# Antibody Fv variants against a Saprospirales NifU family protein

The target was a NifU family protein from Saprospirales, possibly a single domain of it. All structures and binding effects described here were predicted by computation, and none was measured.

Target sequence: MSTAEKNDLLQKIDTALNDVRPHLKVDGGNVEVVDITDDNIVKIKWVGTCVNCNMSEMTMRAGIEQTLRNKIPEIQSVEAINGLTIQNHP

Starting Fv: VH: EVQLQESGPGLVKPSQSLSLTCTVTGYSITSDSFWNWLRQLPGNKLEWMGYISYNGSTKYNPSLKRRISITRDTSKNQFFLQLNSVTTEDTATYYCARVDLGLIAGMGYWGQGTSVTVSS VL: DIQMTQTTSSLSASLGDRVTISCRASQDVIKFLNWYQQKPDGTVKLLIYYASNLASGVPSRFSGSGSGTDYSLTISNLDQDDIATYFCQQPLRLPLTFGGGTKLEIK

Structure prediction before any mutation:
């Protein structure tokens, strides 16, 4: 896809993530979109400070994927580049 | 169709280790999802034990923390439960389950369950 | 840990009845609440996810509702196939936790 099409899609994805951000912010967390691949795989990054480090990553990722695919049907899947409960380096 | 099946010994002696296998067919355990172990104790008490994710990361119930290990063999499409230093209180039916990512972490695929008795 | 409480452990009803099974969480789970059916042979099936959404293949006579700490599963037009134990479960925080179950019998 062209650079303009990709940037358009990334902004659309970022706007859609606002539906799930309130759930993450309960513990001081947030999420950023980092990239979308040519195969329509969305790369996300967990950001913020985990106050209680026990939020279920599988639940939050599943909720994001369902939300994005409902709003942007061409999305294939969502992958996180880091861990939800810890915002430190790998 | 995705299917999960537990296997392992039905009887384990106290102080030994409990080892179970979940065999997965119809989906690669490295493609996606979170691969869970659960057990049902007497009195209908369902307990989440932990998971291993598609990328190999693990999370465990703190109640089992120093006794539990979840591992996998990706070439056989299997994941494993090891519970060390068992007592009669570990007598339960053990289940493996796959979270369904489209269902906000609903576990849509369960094994049939395997009964394990811890007894002398 | 989030404690999940089903105060009714056993429920008896007649065919065709409407029954409601309650679940209370020890803290707000913001609709992250699943319902499972366990048949007498031990097999487990997801019924409801995110408080009110039907899982694939689940009859529409099952419904879920609730918010905050209080959630309900309703079974309308009770059928023989509904003899089972029903569990609520929160997937929001680790450890994942289940209610104690509500066993449904047909009288």
């Amino acid at each position: 896809m062209s650079t303009a099409e990709k940037n358009d899609l990334l902004q659309k994805i970022d706007t859609a993530l606002n539906d799930v951000r309130p759930h993450l912010k309960v513990d001081g967390g947030n999420v950023e979109v980092v990239d979308i691949t040519d195969d329509n795989i969305v790369k996300i990054k967990w950001v913020g400070t985990c106050v209680n480090c026990n939020m279920s990553e599988m639940t939050m990722r599943a909720g994001i994927e369902q939300t994005l695919r409902n709003k942007i049907p061409e999305i294939q899947s969502v992958e996180a580049i880091n861990g939800l409960t810890i915002q430190n380096h790998p | 169709e995705v299917q999960l099946q537990e296997s392992g010994p039905g009887l384990v002696k106290p102080s030994q280790s409990l080892s179970l296998t979940c065999t997965v067919t119809g989906y690669s355990i490295t493609s996606d999802s979170f691969w869970n172990w659960l057990r049902q104790l007497p009195g209908n008490k369902l307990e989440w034990m932990g998971y291993i994710s598609y990328n190999g990361s693990t999370k465990y119930n703190p109640s089992l923390k120093r006794r539990i290990s979840i591992t996998r063999d990706t070439s056989k499409n299997q994941f494993f439960l090891q519970l060390n230093s068992v007592t009669t209180e570990d007598t339960a039916t053990y289940y493996c389950a796959r979270v369904d990512l489209g269902l906000i972490a609903g576990m849509g695929y369960w094994g049939q369950g395997t009964s394990v008795t811890v007894s002398s | 840990d989030i404690q999940m409480t089903q105060t009714t452990s056993s429920l008896s009803a007649s065919l065709g009845d409407r029954v409601t099974i309650s679940c209370r969480a020890s803290q707000d789970v913001i609709k992250f609440l699943n319902w499972y059916q366990q048949k007498p042979d031990g097999t487990v099936k997801l019924l409801i996810y995110y408080a009110s959404n039907l899982a694939s293949g689940v009859p529409s006579r099952f419904s879920g509702s609730g918010s905050g700490t209080d959630y309900s599963l309703t079974i309308s037009n009770l059928d023989q196939d509904d003899i089972a134990t029903y569990f609520c479960q929160q997937p929001l925080r680790l450890p994942l936790t289940f209610g104690g179950g509500t066993k449904l019998e047909i009288k």

The site comprised a helical stretch from Met58 to Asn70, the preceding loop around Asn54 and Ser56, and a second helical patch bearing His23 and Asp27. Target residues carry no prefix, while H: and L: mark the binder's heavy and light chains, numbered sequentially. Each variant was made from, and compared with, the incumbent, the best design up to that point.

## H:Gly102Arg/H:Ile104Tyr/L:Pro91Ser

Predicted binding weakened relative to the starting design. H:Gly102 had grazed Gln66, H:Ile104 had packed against it, and the L:Pro91 backbone had hydrogen-bonded to Ser56 and Thr59. The variant could not be placed reliably, leaving the cause unresolved.

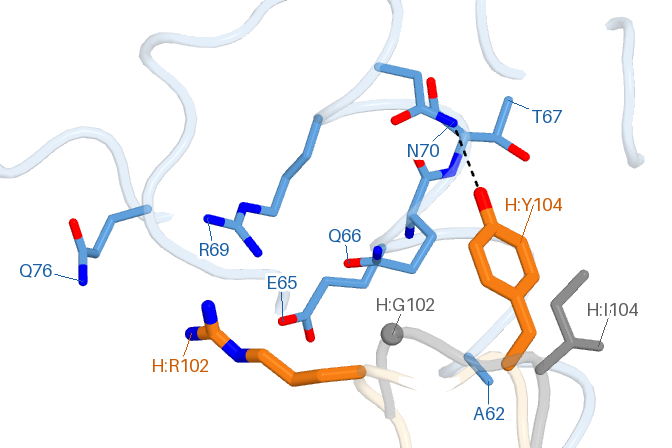
H:Ile104Tyr and H:Gly102Arg near Gln66 and Arg69, with old side chains in gray, new ones in orange and target residues in blue. These views use one predicted model apiece and draw its polar contacts as dashes; the text counts only contacts that most of the models share.

## H:Tyr51Gly/H:Tyr54Phe/H:Ala105Met

Modelled recognition of the target was poorer, with no dependable pose. H:Tyr51 and H:Ala105 had both packed on Met58, and H:Tyr54 had brushed Arg61. Removing an aromatic ring from one neighbor of Met58 while enlarging another may have spoiled the fit around it.

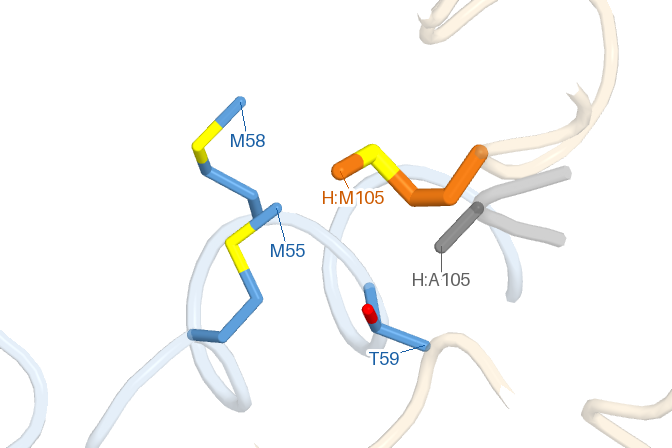
H:Ala105Met with target Met55, Met58 and Thr59.

## H:Ser33His/H:Ile104Leu/L:Ile30Phe/L:Pro91Thr

The complex was predicted to form less readily, and its geometry was uncertain. H:Ser33 had made no steady contact, whereas the other three residues had engaged Gln66, His23 and the Ser56/Thr59 pair, respectively. No single change could be blamed.

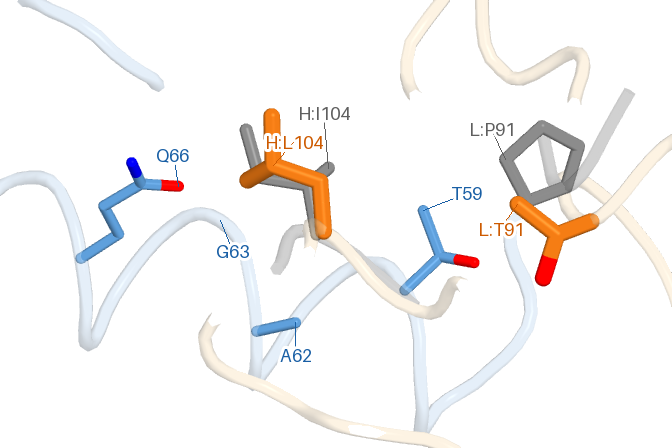
H:Ile104Leu and L:Pro91Thr with target Thr59, Ala62 and Gln66.

## H:Gly102Arg/H:Ile104Glu/L:Ile30Phe

Predicted binding was essentially unchanged. H:Glu104 still packed on Gln66 and L:Phe30 on His23, suggesting that both positions tolerated quite different side chains. H:Arg102 lay near the like-charged Arg69. The incumbent was retained.

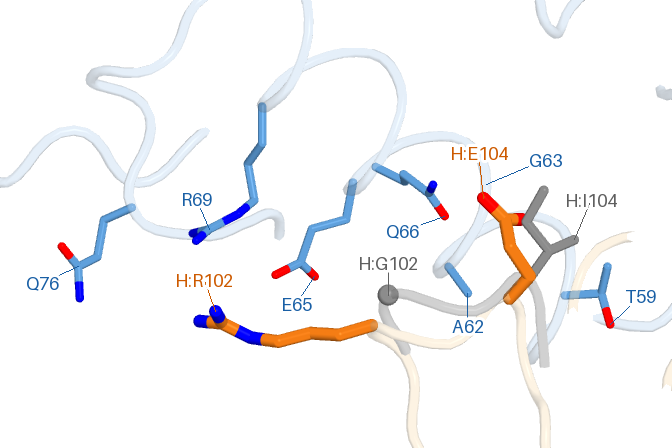
H:Ile104Glu and H:Gly102Arg with target Glu65, Gln66 and Arg69.

## H:Gly102Trp/H:Ile104Leu/L:Leu94Lys

Computed recognition was poorer, although H:Trp102 gained packing on Arg69 and H:Leu104 reached Ala62 as well as Gln66. In CDR-L3, L:Lys94 packed on Asn54 instead of Ser56, keeping the backbone-to-backbone hydrogen bond with Asn54 but losing a second bond to it. H:Ala105 also left Met58. These losses may have outweighed the added packing.

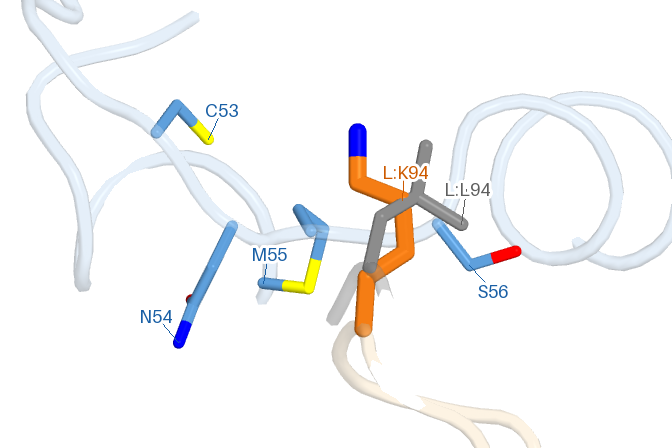
L:Leu94Lys with target Asn54, Met55 and Ser56.

## H:Lys59Arg/L:Tyr50Leu/L:Pro91Lys/L:Leu92Pro

The complex was expected to form far less readily, and no reliable pose emerged. H:Lys59 had hydrogen-bonded to Thr85, and L:Tyr50 had grazed His23. L:Leu92 had packed on Met55 and paired its backbone with that of Ser56. Proline lacks an amide hydrogen and restricts the backbone, so it may have disrupted this pairing, as might the long, charged L:Lys91 next door.

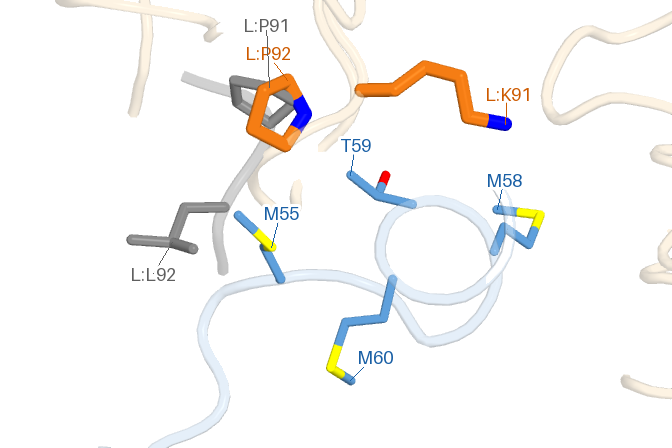
L:Leu92Pro and L:Pro91Lys with target Met55, Met58, Thr59 and Met60.

## H:Gly102Arg/H:Ile104Glu/L:Pro91Asn

Predicted binding stayed about level, but the pose shifted. The H:Arg102 backbone hydrogen-bonded to Arg69, H:Tyr54 bonded to and packed on Glu57, and H:Tyr51 reached Ser56. In exchange, H:Glu104 disengaged, L:Asn91 lost the proline's backbone bonds, H:Ala105 left Met58 and Thr59, and L:Phe32 left Thr59. Gains and losses apparently cancelled, and the incumbent stayed.

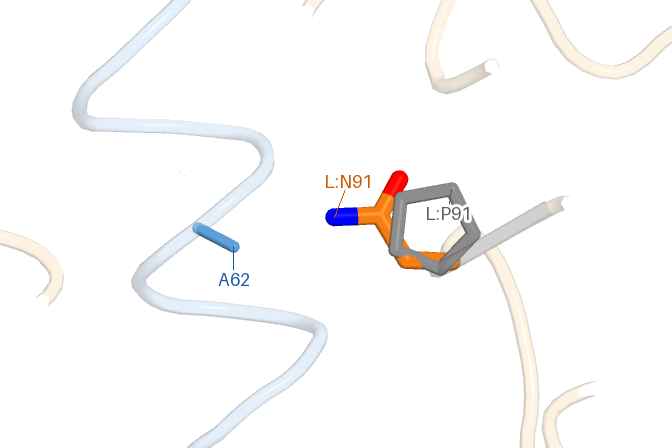
L:Pro91Asn near target Ala62, with the old binder laid onto the new pose.

## H:Gly102Arg/L:Pro91Ser/L:Leu94Asn

Modelled recognition was better, and this variant became the incumbent. H:Arg102 formed a backbone hydrogen bond to Gln66, though it sat near Arg69. L:Ser91 kept the backbone bond to Thr59 but not the one to Ser56. L:Asn94 preserved the leucine's contacts with Asn54 and Ser56, and its small amide plausibly suited this polar loop. The first two changes had also appeared in the weaker first variant, so their value seemed to depend on context.

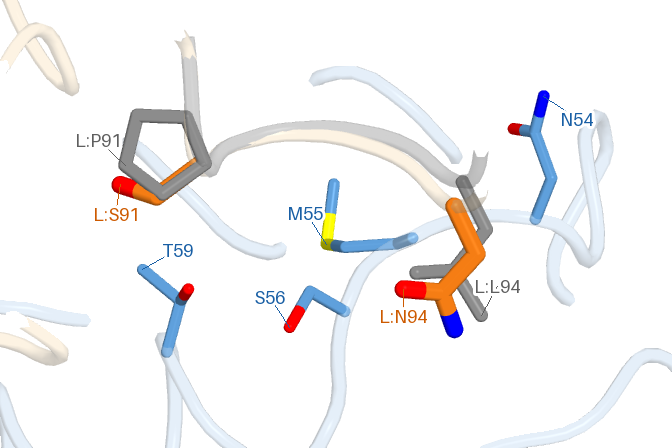
L:Leu94Asn and L:Pro91Ser with target Asn54, Ser56 and Thr59.

## H:Leu103Phe/L:Ser91Arg/L:Leu92Tyr

The complex was predicted to form much less readily and could not be modelled with confidence. H:Leu103 had only skimmed Gln66, but L:Ser91 and L:Leu92 had bonded through their backbones to Thr59 and Ser56. Two bulky replacements may have prevented such a close approach.

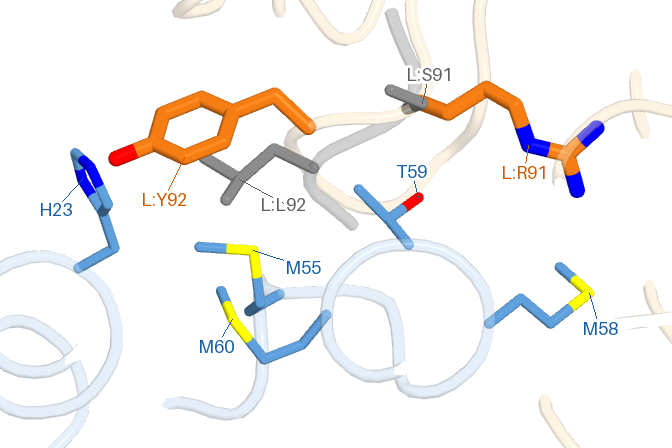
L:Leu92Tyr and L:Ser91Arg with target His23, Met55 and Thr59.

## H:Asp32Gly/H:Arg102Ser/H:Ala105Gly/L:Asn53Arg

Predicted binding weakened. H:Gly32 lost the aspartate's salt bridge with Arg61, along with its unfavorable proximity to Glu65, and H:Gly105 gave up packing on Met58 and Thr59. H:Ser102 kept the backbone bond to Gln66, which therefore did not require arginine, and L:Arg53 added a hydrogen bond to Gln66. The two truncations probably cost more than this returned.

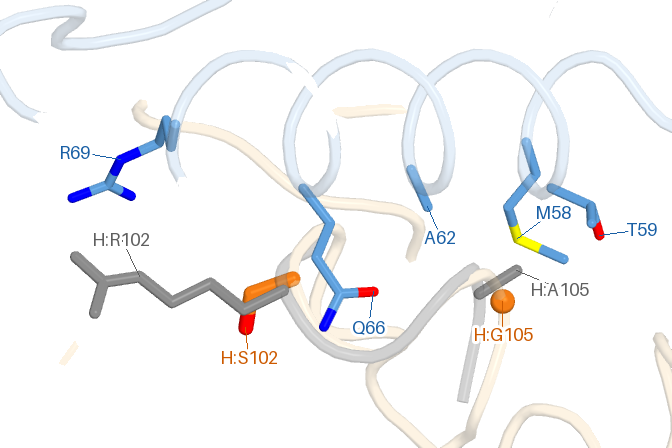
H:Ala105Gly and H:Arg102Ser with target Met58, Thr59, Gln66 and Arg69.

## H:Val99Leu/L:Leu92Asn/L:Leu96Val

Computed recognition was far poorer, with no credible pose. H:Val99 and L:Leu96 had packed on Met58 from opposite chains, and L:Leu92 had paired with the Ser56 backbone. Although the valine and leucine exchanges conserved hydrophobicity, they may have reshaped the pocket around the methionine.

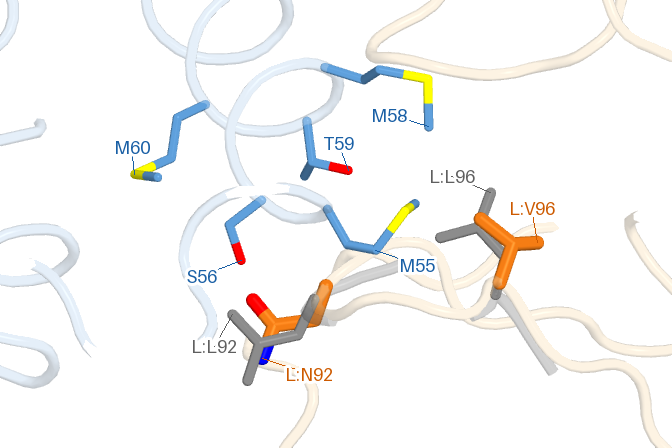
L:Leu92Asn and L:Leu96Val with target Met55, Ser56 and Met58.

## H:Asp32Gln/H:Tyr51Val/H:Arg102Phe

The complex was expected to form far less readily, and its arrangement was unresolved. Neutral glutamine could not reproduce the H:Asp32 salt bridge to Arg61, and valine offered Met58 much less surface than H:Tyr51 had. Either loss could have contributed, as could replacing H:Arg102 beside Gln66.

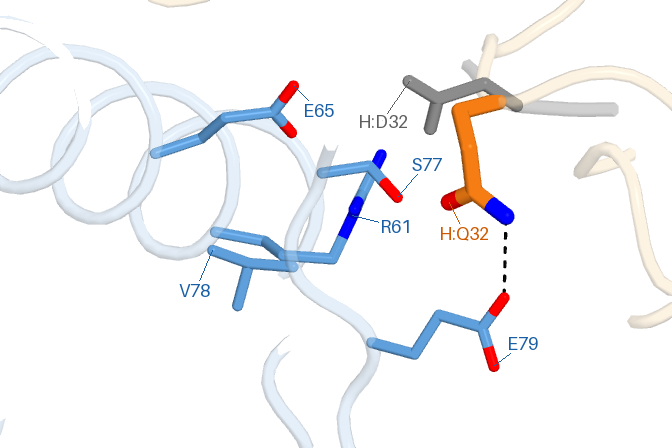
H:Asp32Gln with target Arg61 and Glu65.

## H:Phe34Leu/H:Leu101Arg/H:Arg102Lys/L:Leu92Ile

Predicted binding weakened sharply, without a trustworthy pose. H:Phe34 had packed on Met58 and H:Leu101 on Ala62 and Glu65, so the variant removed a ring from one packing site and put a charge in another. The milder changes at H:102 and L:92 affected residues with backbone bonds to Gln66 and Ser56, and could not be assessed separately.

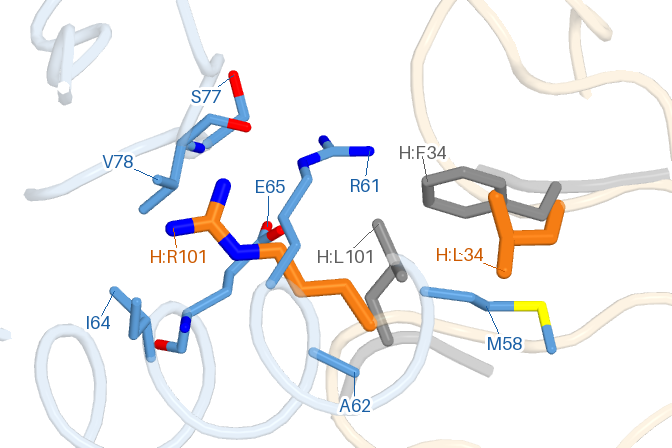
H:Leu101Arg and H:Phe34Leu with target Met58, Arg61, Ala62 and Glu65, the variant laid onto the earlier design's pose.

## H:Ala105Ser/L:Ser91Pro/L:Asn94Leu

Modelled recognition was poorer, although H:Ser105 added hydrogen bonds to Thr59 and the Met58 backbone while giving up packing on Met58. The two light-chain changes restored starting residues: L:Pro91 regained its bond to Ser56, and L:Leu94 lacked one of the asparagine's bonds to Asn54. The contacts did not clearly explain the decline, but it was consistent with a benefit from the L:Ser91/L:Asn94 pair.

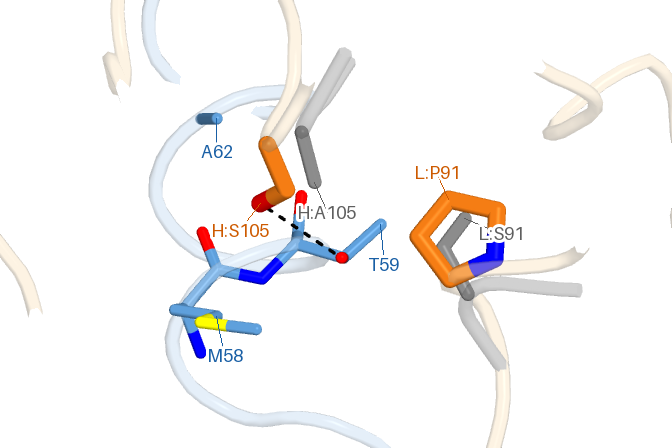
H:Ala105Ser and L:Ser91Pro with target Met58, Thr59 and Ala62.

## H:Val99Ile/H:Leu101Val/L:Phe32Leu/L:Ser91Asp

The complex was predicted to form much less readily, and no pose was convincing. L:Phe32 had spanned His23, Thr59 and Met60, a surface that leucine would probably cover less well. The heavy-chain changes altered side chains packed on Met58 and Ala62, while L:Asp91 brought a charge to the position bonded to Thr59.

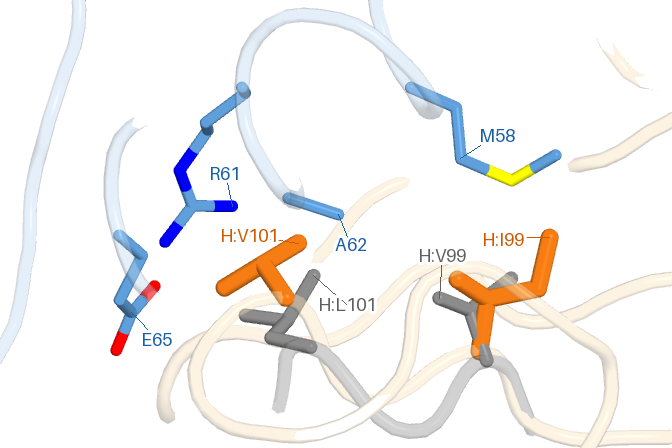
H:Leu101Val and H:Val99Ile with target Met58, Ala62 and Glu65, the variant laid onto the earlier design's pose.

## H:Phe34Leu/H:Ile104Asn/L:Tyr50Arg

Predicted binding fell steeply, and the binder could not be positioned reliably. In the incumbent, H:Ile104 packed on Gly63 and Gln66, and L:Tyr50 hydrogen-bonded to His23. This was the second large decline involving H:Phe34Leu, suggesting, without isolating, a role for that ring against Met58.

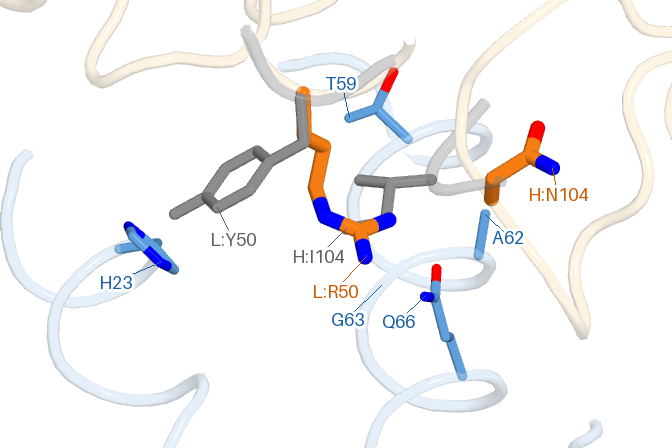
H:Ile104Asn and L:Tyr50Arg with target His23, Gly63 and Gln66, the variant laid onto the earlier design's pose.

## H:Leu103His/L:Tyr50Asn/L:Arg93Ala

Computed recognition was much poorer, again without a dependable structure. L:Arg93 had formed a salt bridge with Asp27 and had both bonded to and packed on Asn54, roles that a methyl side chain could not fill. This seemed the likeliest cause, although L:Tyr50 beside His23 and the peripheral H:Leu103 changed too.

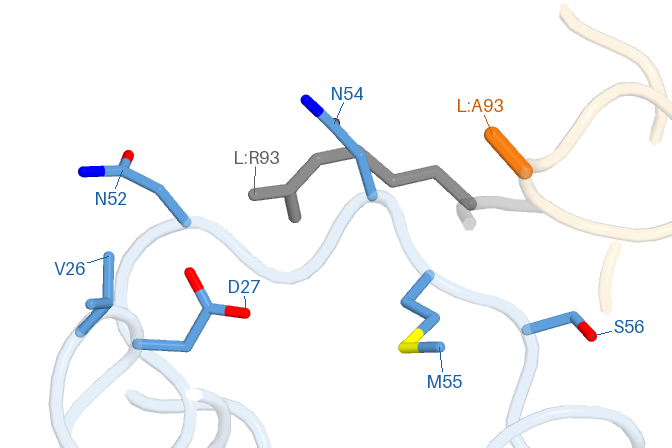
L:Arg93Ala with target Asp27, Asn54 and Met55.

## H:Asn36Phe/H:Ile104Tyr/H:Ala105Ser/L:Ile30Ala

The complex was predicted to form more readily, and the variant became the incumbent. H:Phe36 packed on Met58, which the asparagine had only grazed. H:Ser105 hydrogen-bonded to Thr59 but no longer packed on Met58. H:Tyr104 kept the packing on Gly63 and Gln66 without the isoleucine's backbone bond, and L:Ala30 largely released His23. Aromatic rings pack well against methionine, making H:Phe36 a plausible contributor, though it was never tested alone. H:Tyr104 and H:Ser105 had each appeared in a weaker variant.

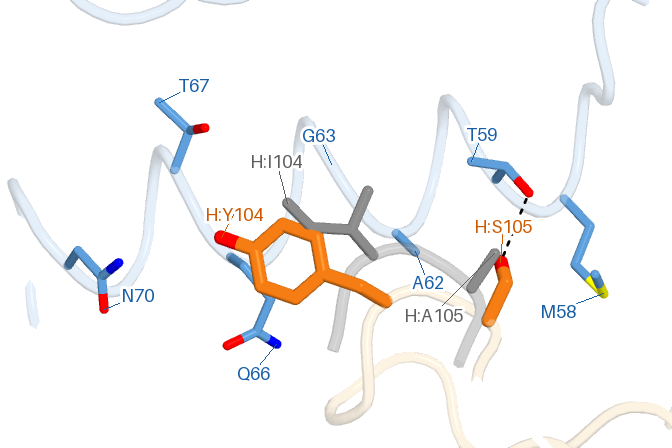
H:Ile104Tyr and H:Ala105Ser with target Thr59, Gly63 and Gln66.

## The final design

The best design overall carried H:Asn36Phe/H:Gly102Arg/H:Ile104Tyr/H:Ala105Ser/L:Ile30Ala/L:Pro91Ser/L:Leu94Asn. Its predicted binding was far better than that of the starting Fv, and its interface was modelled with moderate confidence.

Final Fv: VH: EVQLQESGPGLVKPSQSLSLTCTVTGYSITSDSFWFWLRQLPGNKLEWMGYISYNGSTKYNPSLKRRISITRDTSKNQFFLQLNSVTTEDTATYYCARVDLRLYSGMGYWGQGTSVTVSS VL: DIQMTQTTSSLSASLGDRVTISCRASQDVAKFLNWYQQKPDGTVKLLIYYASNLASGVPSRFSGSGSGTDYSLTISNLDQDDIATYFCQQSLRNPLTFGGGTKLEIK

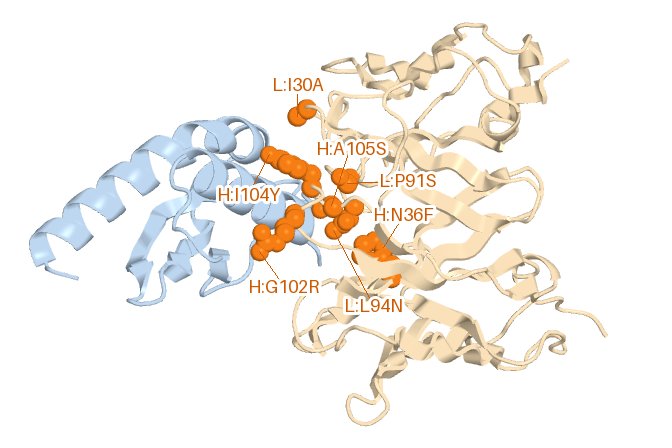
The final complex, with the target in pale blue, the binder in pale orange and side chains that differ from the start as orange spheres.

## What the predictions favored

Because changes always came in groups, these preferences were inferences. Above all, the predictions favored an aromatic and aliphatic pocket around Met58, finally formed by H:Phe34, H:Phe36, H:Tyr51, H:Val99 and H:Leu101. Every variant that shrank H:Phe34 or H:Tyr51, or replaced H:Val99 or H:Leu101, fared worse.

Along the target loop, they favored close backbone contact from CDR-L3, with L:Leu92 paired to Ser56 and L:Asn94 to Asn54. L:Arg93 supplied the positive charge for Asp27. Thr59 was suited by small residues, L:Ser91 bonding through its backbone and H:Ser105 through its side chain, while the L:Phe32 ring covered His23, Thr59 and Met60.

The edge near Gln66 and Arg69 was more permissive, accepting isoleucine, glutamate or tyrosine at H:104 in some backgrounds and even a like charge at H:102. The predictions argued against thinning the Met58 pocket, placing a charged residue at L:91, replacing L:Leu92 or truncating L:Arg93.